Q: The target is competence protein ComGF from Domibacillus aminovorans, with the sequence: MFMACAASFPLLYDAAYRIVEASKSEKNTEWEIFIVQLRNELHQSSNWHISGGKLNYGVEGSITSISQYEDKLRRQINGQGHEVMLQNVKKATFALEGGKLYIHVTFQDGEEEGTSLYPFNQASS

The starting nanobody, numbered sequentially along its chain, is: QVQLVESGGGSVQAGGSLRLSCAASGTALYLLGVGWFRQAPGKEREGVAALNGLGAASYYADSVKGRFTVSLDNAKNTVYLQMNSLKPEDTALYYCAASERFSFRRLHEENYEYWGQGTQVTVSA

Predicted complex (target, then binder):
Amino acid sequence: MFMACAASFPLLYDAAYRIVEASKSEKNTEWEIFIVQLRNELHQSSNWHISGGKLNYGVEGSITSISQYEDKLRRQINGQGHEVMLQNVKKATFALEGGKLYIHVTFQDGEEEGTSLYPFNQASS
Amino acid sequence: QVQLVESGGGSVQAGGSLRLSCAASGTALYLLGVGWFRQAPGKEREGVAALNGLGAASYYADSVKGRFTVSLDNAKNTVYLQMNSLKPEDTALYYCAASERFSFRRLHEENYEYWGQGTQVTVSA
């Protein structure tokens, strides 16, 4: 078994590759969950703006903020709370253009994710 | 709505250089994932290089590493592909592509929403 040199090398490589892909897939899943949660909340929100590097919006009379704190993106309501929305964040950037919210995240391992969201309650378009 | 227009293709001798340009309108490219793809006659289209504007990160296919460089000029809303040490196997129709979302599979065409019409590069032996 240990003596199958040529077959052993491709199998070891394939196993290592699958482990790396599974790790990336786990982060991708956490990213997708974050985006779904944010999209759903933005459908119920208004007055989207970015200040101080934070995403701010109104939900039922309160101001919600999403911002980076250490290696996390957290949600706060009226400046209070610490609800972790995304972990292992190295840098998160928000931008509003053309009625869309653009989100880019670099994770601590250097991998990146990005997407755009169109808040359907946004009146600016 | 992002529109992409490639330019800079042409014919060159092996060992030569070309710089391709991809000018965009509709949305600032630094907000997007941008990729260069190529399709040689009778072959499938393949990813060549990709760029995350906000992260200033670049990704390259193994076949072009060290020879090609992707870059962004935000003031001109244009991404470039500098191709050095060109080989006959680099002959292809080159496409610029962009997406409002991107992930770890940055050289996979299924991740891109907007496409240019392509510019021909021909490398003579």

A: All structures and outcomes here are computed predictions about the interface, not measurements.

Q: The first mutant changes the binder with p.Thr27Asp in CDR1, plus p.Ser103Phe and p.Arg105Glu in CDR3. The starting design has no reliable pose, so the old contacts are unknown. Is this likely to make it stickier?

A: No, likely less sticky. The mutant cannot be placed reliably either, so no contact explains the drop. The start remains the working design.

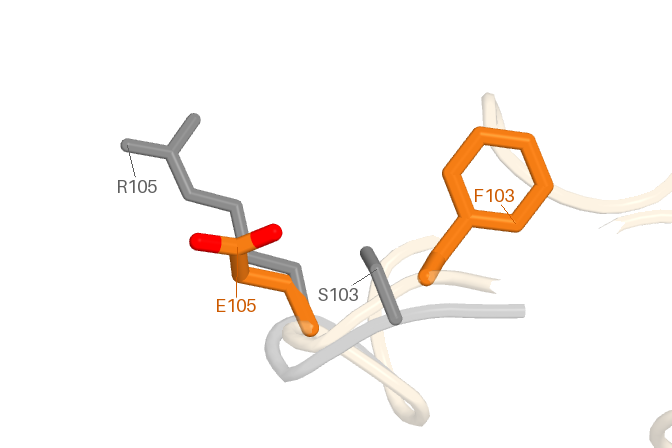
Overlay of p.Ser103Phe and p.Arg105Glu, with no target residue near enough to draw; close-ups show old side chains gray, new ones orange and target residues blue. These views use one predicted model apiece and draw its polar contacts as dashes; the discussion ignores those that don't recur across predictions.

Q: Are p.Leu31Gln in CDR1, p.Leu54His in CDR2 and p.Glu100Tyr in CDR3, all without known partners, an upgrade?

A: No, a predicted downgrade. Two leucines turn polar and an acid turns aromatic, but without a dependable pose the cause is unclear.

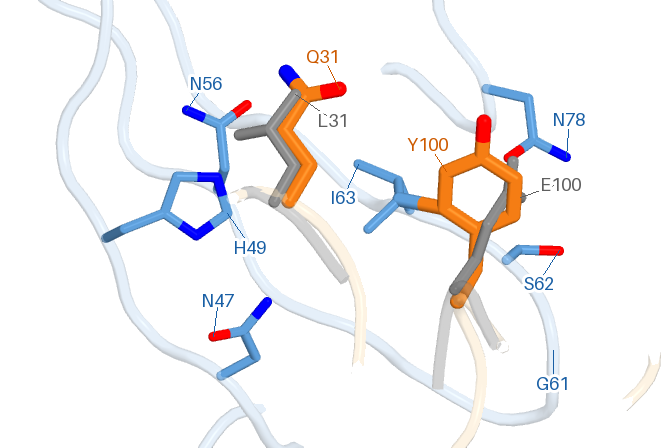
Overlay of p.Glu100Tyr and p.Leu31Gln, with target residues including Asn47, His49 and Asn56.

Q: Is binding preserved, improved or reduced after p.Leu32Thr in CDR1 and p.Phe104Glu in CDR3, whose contacts are also unknown?

A: Reduced, by prediction. Both edits remove hydrophobic surface, though there is still no trustworthy interface to interpret.

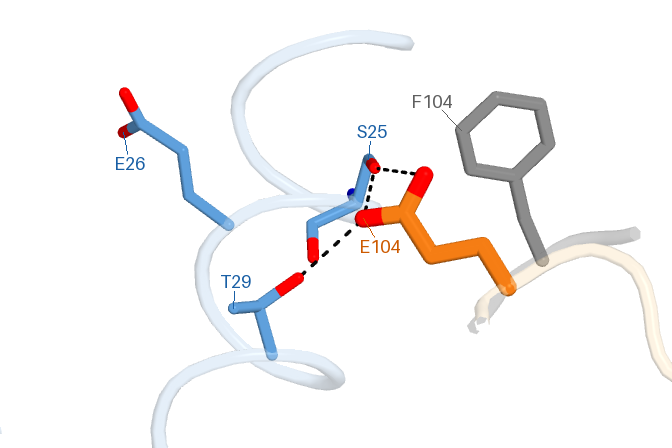
Overlay of p.Phe104Glu, with target Ser25, Glu26 and Thr29.

Q: Do p.Leu54Tyr and p.Phe104Tyr, at those same unplaced CDR2 and CDR3 positions, make a weaker binder?

A: No, predicted binding is about unchanged. The tyrosines bring no reliable pose and are not kept.

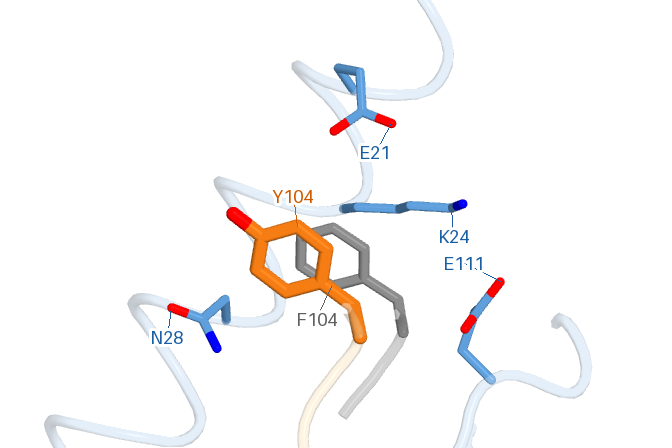
p.Phe104Tyr with target Glu21, Lys24, Asn28 and Glu111.

Q: Are p.Arg101Gln, p.Ser103Gly and p.Phe104Arg, three CDR3 edits at residues with no established contacts, likely to make it stickier?

A: Yes, likely stickier, and a credible pose appears. Gln101 rests against target Thr115, Gly103 grazes target Glu112 and Glu113, and Arg104 brushes target Ser25, Lys27, Asn28, Glu111 and Glu113. Arginine plausibly suits this acidic stretch, and glycine may let the loop lie close, but their effects cannot be separated. This becomes the working design.

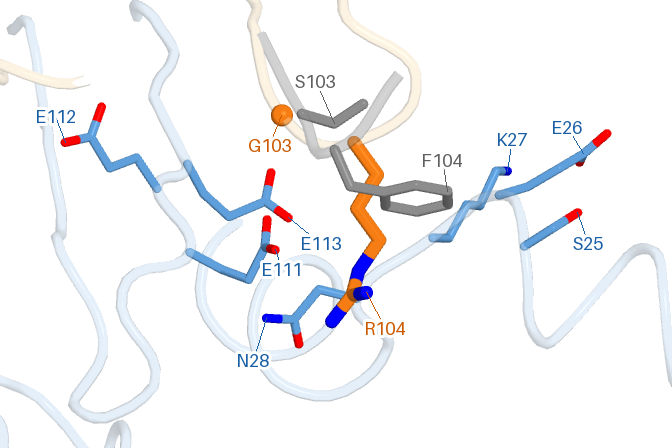
p.Phe104Arg and p.Ser103Gly, with target residues including Lys27, Glu111, Glu112 and Glu113.

Q: Gly103 lightly contacts those two glutamates, while its CDR3 neighbour Arg105 has no consistent partner. Are p.Gly103Ile and p.Arg105Ala an upgrade?

A: No, a large predicted downgrade, with no dependable pose left. Branched isoleucine may crowd or stiffen the loop, and alanine removes a positive charge near an acidic surface. Either could matter.

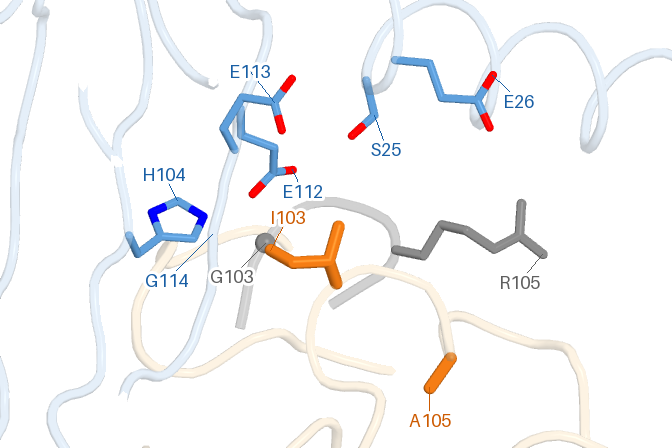
p.Gly103Ile and p.Arg105Ala, with target residues including Glu26, Glu112 and Glu113.

Q: In CDR1, Tyr30 grazes target Glu97. In CDR2, Leu54 lies against target Thr93 and His104, and Gly55 skims target His104 and Glu112. Is binding preserved, improved or reduced after p.Tyr30Arg, p.Leu54Trp and p.Gly55Ser?

A: Improved, in the prediction. Arg30 forms a salt bridge with Glu97, Ser55 hydrogen-bonds to Glu112, and Trp54 spreads over target Thr93, Ala95, Tyr102, Ile103 and His104. Binder Asn52 and Tyr59 gain hydrogen bonds to His104 and Glu112 respectively, although binder Phe102 loses packing on target His104, Glu113 and Gly114. A broad ring on the strands, flanked by polar partners for the acids, probably outweighs that loss. All three edits join the working design.

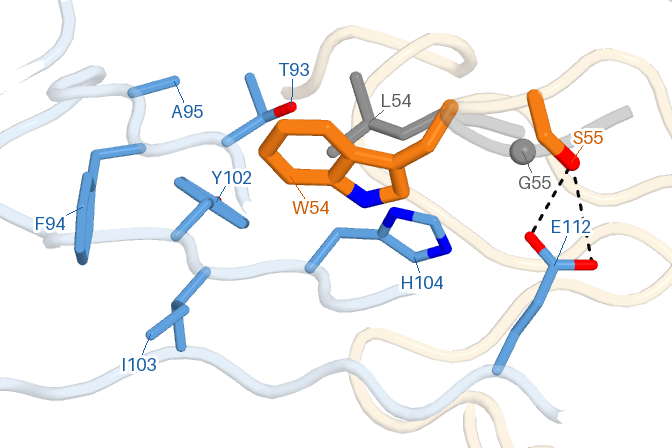
p.Leu54Trp and p.Gly55Ser, with target residues including Thr93, Tyr102, His104 and Glu112.

Q: Trp54 covers that patch, nearby Ala56 has no regular contact, and Gln101 leans on target Thr115. Do p.Trp54Leu, p.Ala56Gly and p.Gln101Ser make a weaker binder?

A: Yes, predicted to be much weaker, and the pose becomes uncertain. All three side chains shrink, so lost packing is a reasonable guess. Leucine did support a pose earlier, so it may not be the whole cause.

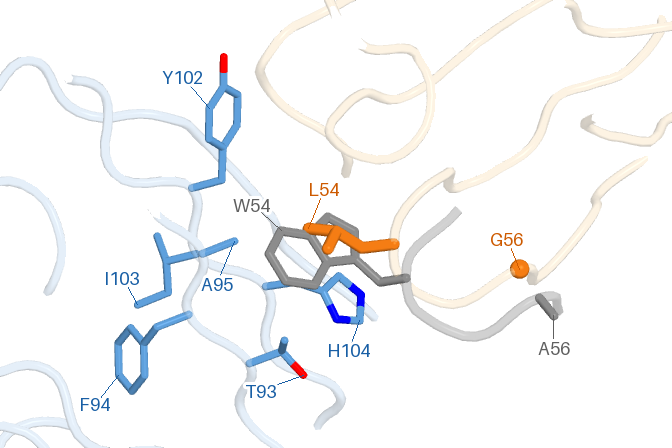
p.Trp54Leu and p.Ala56Gly, with target residues including Thr93, Ala95, Tyr102 and His104.

Q: In CDR3, Glu100 forms a salt bridge with target Lys100, hydrogen-bonds to target Ser116, and packs against Ser116 and target Tyr102. Binder Phe102 makes a backbone-to-backbone hydrogen bond with target Gly114. Are p.Glu100His and p.Phe102Arg likely to make it stickier?

A: No, likely far less sticky, with no reliable placement. Histidine gives up the negative charge that complements the lysine, and arginine may unsettle the backbone pairing.

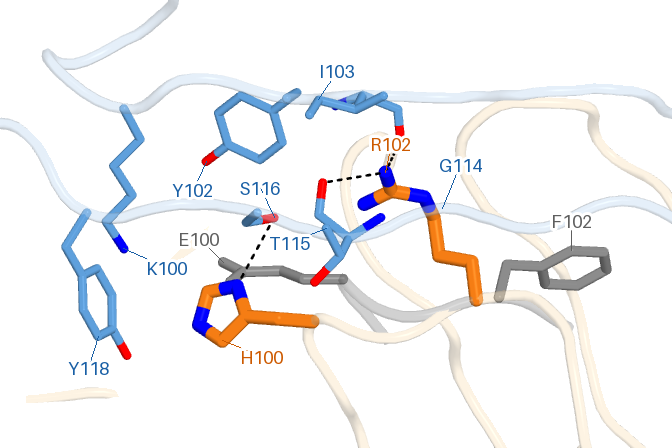
p.Glu100His and p.Phe102Arg, with target residues including Lys100, Tyr102, Gly114 and Ser116.

Q: With Trp54 on its patch and CDR3's Arg106 in a salt bridge with target Glu111, are p.Trp54Leu and p.Arg106Ser an upgrade?

A: No, a steep predicted downgrade that leaves the pose unresolved. Leucine offers less surface, and serine cannot replace the ion pair. Both mutants restoring Leu54 fare badly, which suggests the ring matters, though neither isolates it.

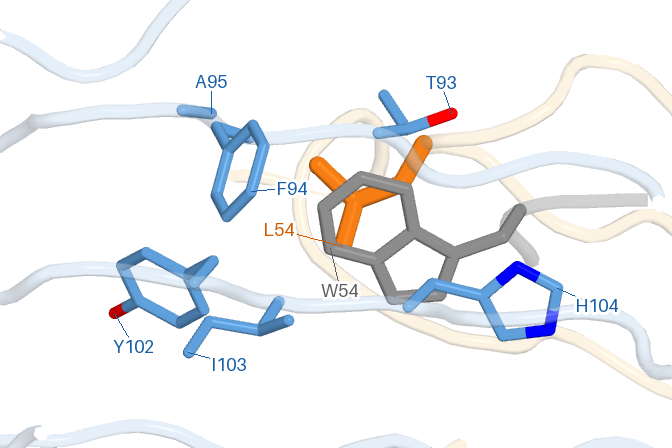
p.Trp54Leu, with target residues including Thr93, Ala95, Tyr102 and His104.

Q: In CDR2, Asn52 hydrogen-bonds to target His104 and Glu112 and packs against the latter. Tyr59 also bonds to Glu112. Is binding preserved, improved or reduced after p.Asn52Asp and p.Tyr59Gln?

A: Predicted to be improved. Asp52 keeps the His104 bond and packs against both residues, but puts negative charge near Glu112, while Gln59 has no lasting contact. Those changes hardly explain the gain, which may arise in CDR3. There, Phe102 regains packing on target His104 and Gly114, Arg106 forms a salt bridge with Glu112, and Arg104 no longer sits near the like charge of target Lys27. This is the new working design.

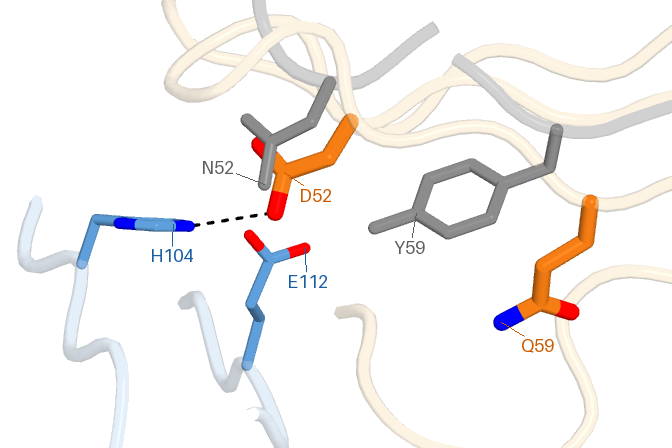
p.Asn52Asp and p.Tyr59Gln with target His104 and Glu112.

Q: Ala57 in CDR2 just reaches target Glu112, and Ser99 in CDR3 has no steady partner. Do p.Ala57Ser and p.Ser99Ala make a weaker binder?

A: No, a stronger one by prediction. Ser57 hydrogen-bonds to Glu112, while Ala99 makes no regular contact. Meanwhile, binder Glu100 stops packing on target Tyr102, and Gln101 and Arg104 lose hydrogen bonds to target Thr115 and the target Lys24 backbone, respectively. The new hydroxyl is a plausible contributor, though Ala99 could act through loop shape. The working design takes both edits.

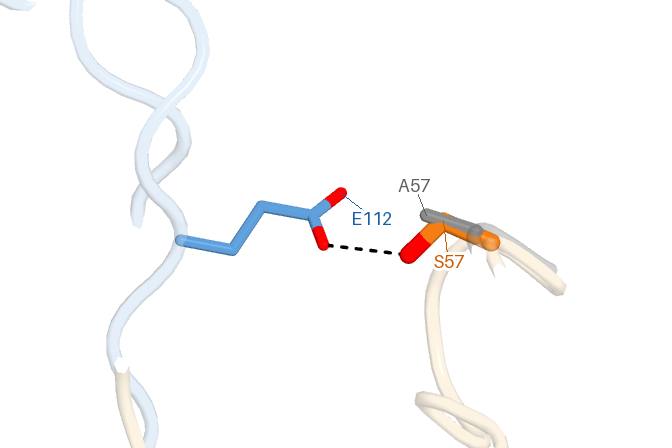
p.Ala57Ser with target Glu112.

Q: Leu31 in CDR1 rests on target Glu97 and Tyr102. Binder Glu100 engages target Lys100 and Ser116, and Arg106 pairs with target Glu112. Are p.Leu31Tyr, p.Glu100Arg and p.Arg106Ser likely to make it stickier?

A: No, likely much less sticky, and no convincing pose remains. The edits remove two salt-bridge partners and could set arginine against lysine. The larger tyrosine may also fit poorly.

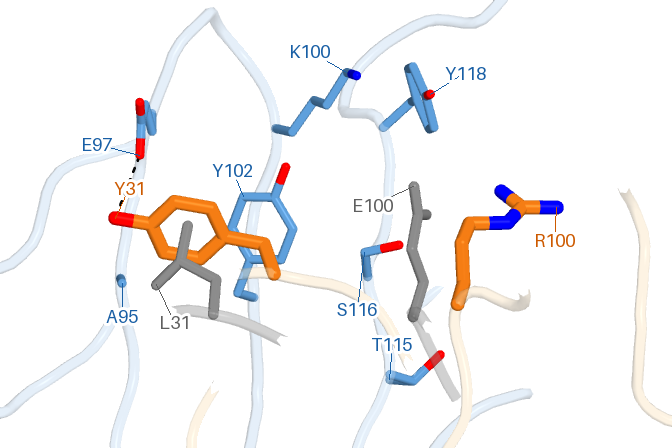
p.Glu100Arg and p.Leu31Tyr, with target residues including Glu97, Lys100, Tyr102 and Ser116.

Q: Asp52 bonds to target His104 beside the like-charged Glu112, and binder Glu100 and Arg106 hold those same salt bridges. Are p.Asp52Asn, p.Glu100Asp and p.Arg106Pro an upgrade?

A: No, a large predicted downgrade, although a pose persists. Asn52 hydrogen-bonds to His104 and Glu112, Asp100 retains the contacts with target Lys100 and Ser116, and Leu31 gains packing on target Ala95. Pro106 loses the salt bridge and may distort CDR3. That makes it the leading suspect, though the other edits are not cleared.

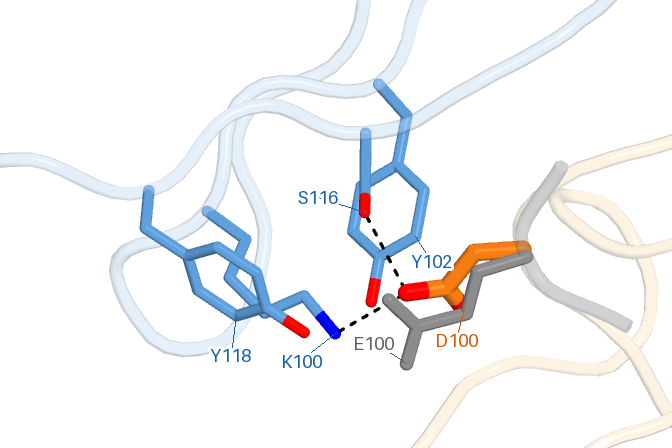
p.Glu100Asp with target Lys100, Tyr102, Ser116 and Tyr118.

Q: Leu32 in CDR1 grazes target Tyr102, Asp52 packs and bonds with target His104, and Gly103 skims target Glu112 and Glu113. Is binding preserved, improved or reduced after p.Leu32Gln, p.Asp52Glu and p.Gly103Ser?

A: Sharply reduced, by prediction, with the pose in doubt. A longer acid might press closer to Glu112, and glutamine might disturb CDR1 packing. No variant with a side chain at binder position 103 has a reliable pose, hinting that glycine's size or flexibility matters.

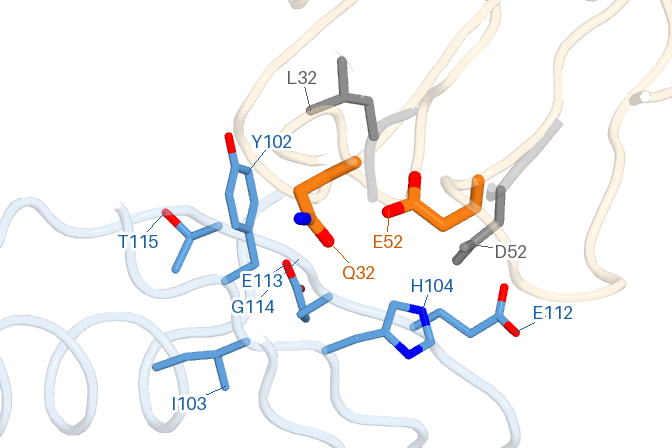
Overlay of p.Asp52Glu and p.Leu32Gln, with target residues including Tyr102, His104 and Glu112.

Q: In CDR1, Ala28 lightly touches target Glu97 and Leu29 has no consistent contact. Do p.Ala28Thr and p.Leu29Gly make a weaker binder?

A: Yes, far weaker in the prediction, with no secure pose. Such sparse contacts do not explain it. Perhaps these residues shape the loop that presents Arg30 and Leu31.

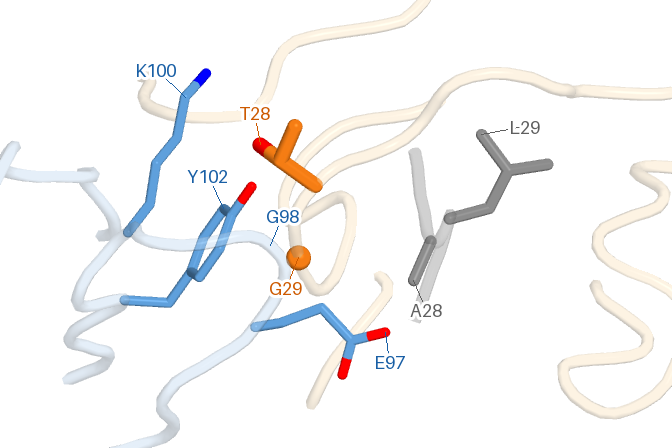
Overlay of p.Ala28Thr and p.Leu29Gly, with target Glu97, Gly98, Lys100 and Tyr102.

Q: Trp54 covers target Thr93, Ala95, Tyr102 and His104. Binder Phe102 packs on target His104 and Gly114 and bonds to the Gly114 backbone, while Arg105 packs against target Glu26 in a salt bridge. Are p.Trp54Tyr, p.Phe102Arg and p.Arg105Ile likely to make it stickier?

A: No, likely far less sticky, and the binder cannot be placed reliably. One ring shrinks, another gives way to a charge, and an ion pair becomes impossible. Any of these could contribute.

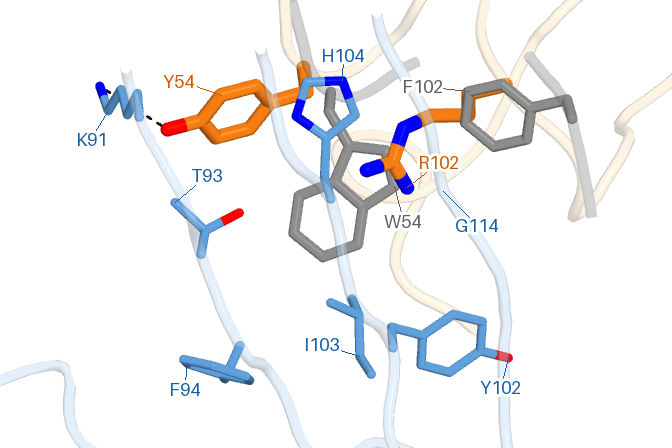
p.Trp54Tyr and p.Phe102Arg, with target residues including Thr93, Tyr102, His104 and Gly114.

Q: Which design comes out best overall?

A: The working design reached with p.Ala57Ser and p.Ser99Ala. It also carries p.Tyr30Arg, p.Asn52Asp, p.Leu54Trp, p.Gly55Ser, p.Tyr59Gln, p.Arg101Gln, p.Ser103Gly and p.Phe104Arg. It has a well-defined modelled interface and is predicted to bind far better than the start. Its sequence is: QVQLVESGGGSVQAGGSLRLSCAASGTALRLLGVGWFRQAPGKEREGVAALDGWSASSQYADSVKGRFTVSLDNAKNTVYLQMNSLKPEDTALYYCAAAEQFGRRRLHEENYEYWGQGTQVTVSA

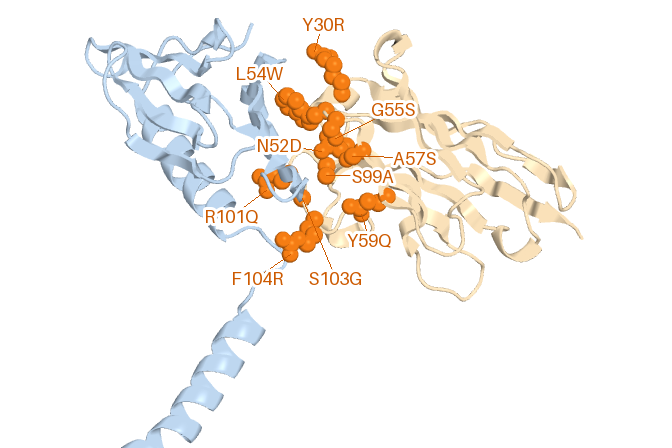
The whole final complex, with the target pale blue, the binder pale orange and side chains that differ from the start as orange spheres.

Q: What does this target want from a binder?

A: The predictions favor nonpolar cover on its strands, surrounded by matched charges. Binder Trp54 covers the target's Thr93, Ala95, Tyr102 and His104 patch, Leu31 adds packing on Tyr102, and Phe102 lies against His104 and Gly114 with a backbone hydrogen bond. Binder Gln101 rests on target Thr115.

Around these, binder Arg30, Arg104, Arg105 and Arg106 pair with target Glu97, Glu111, Glu26 and Glu112, respectively. The small hydroxyl side chains of Ser55 and Ser57 also bond to Glu112. An acid at binder position 100 meets target Lys100 and Ser116, and a short polar side chain at 52, here aspartate, bonds to target His104.

The predictions disfavor mutants that shrink Trp54, put arginine at binder position 102, remove the charges at 100, 105 or 106, add a side chain at 103, or alter Ala28 and Leu29. Every mutant combines edits, so these preferences for individual positions remain inferences.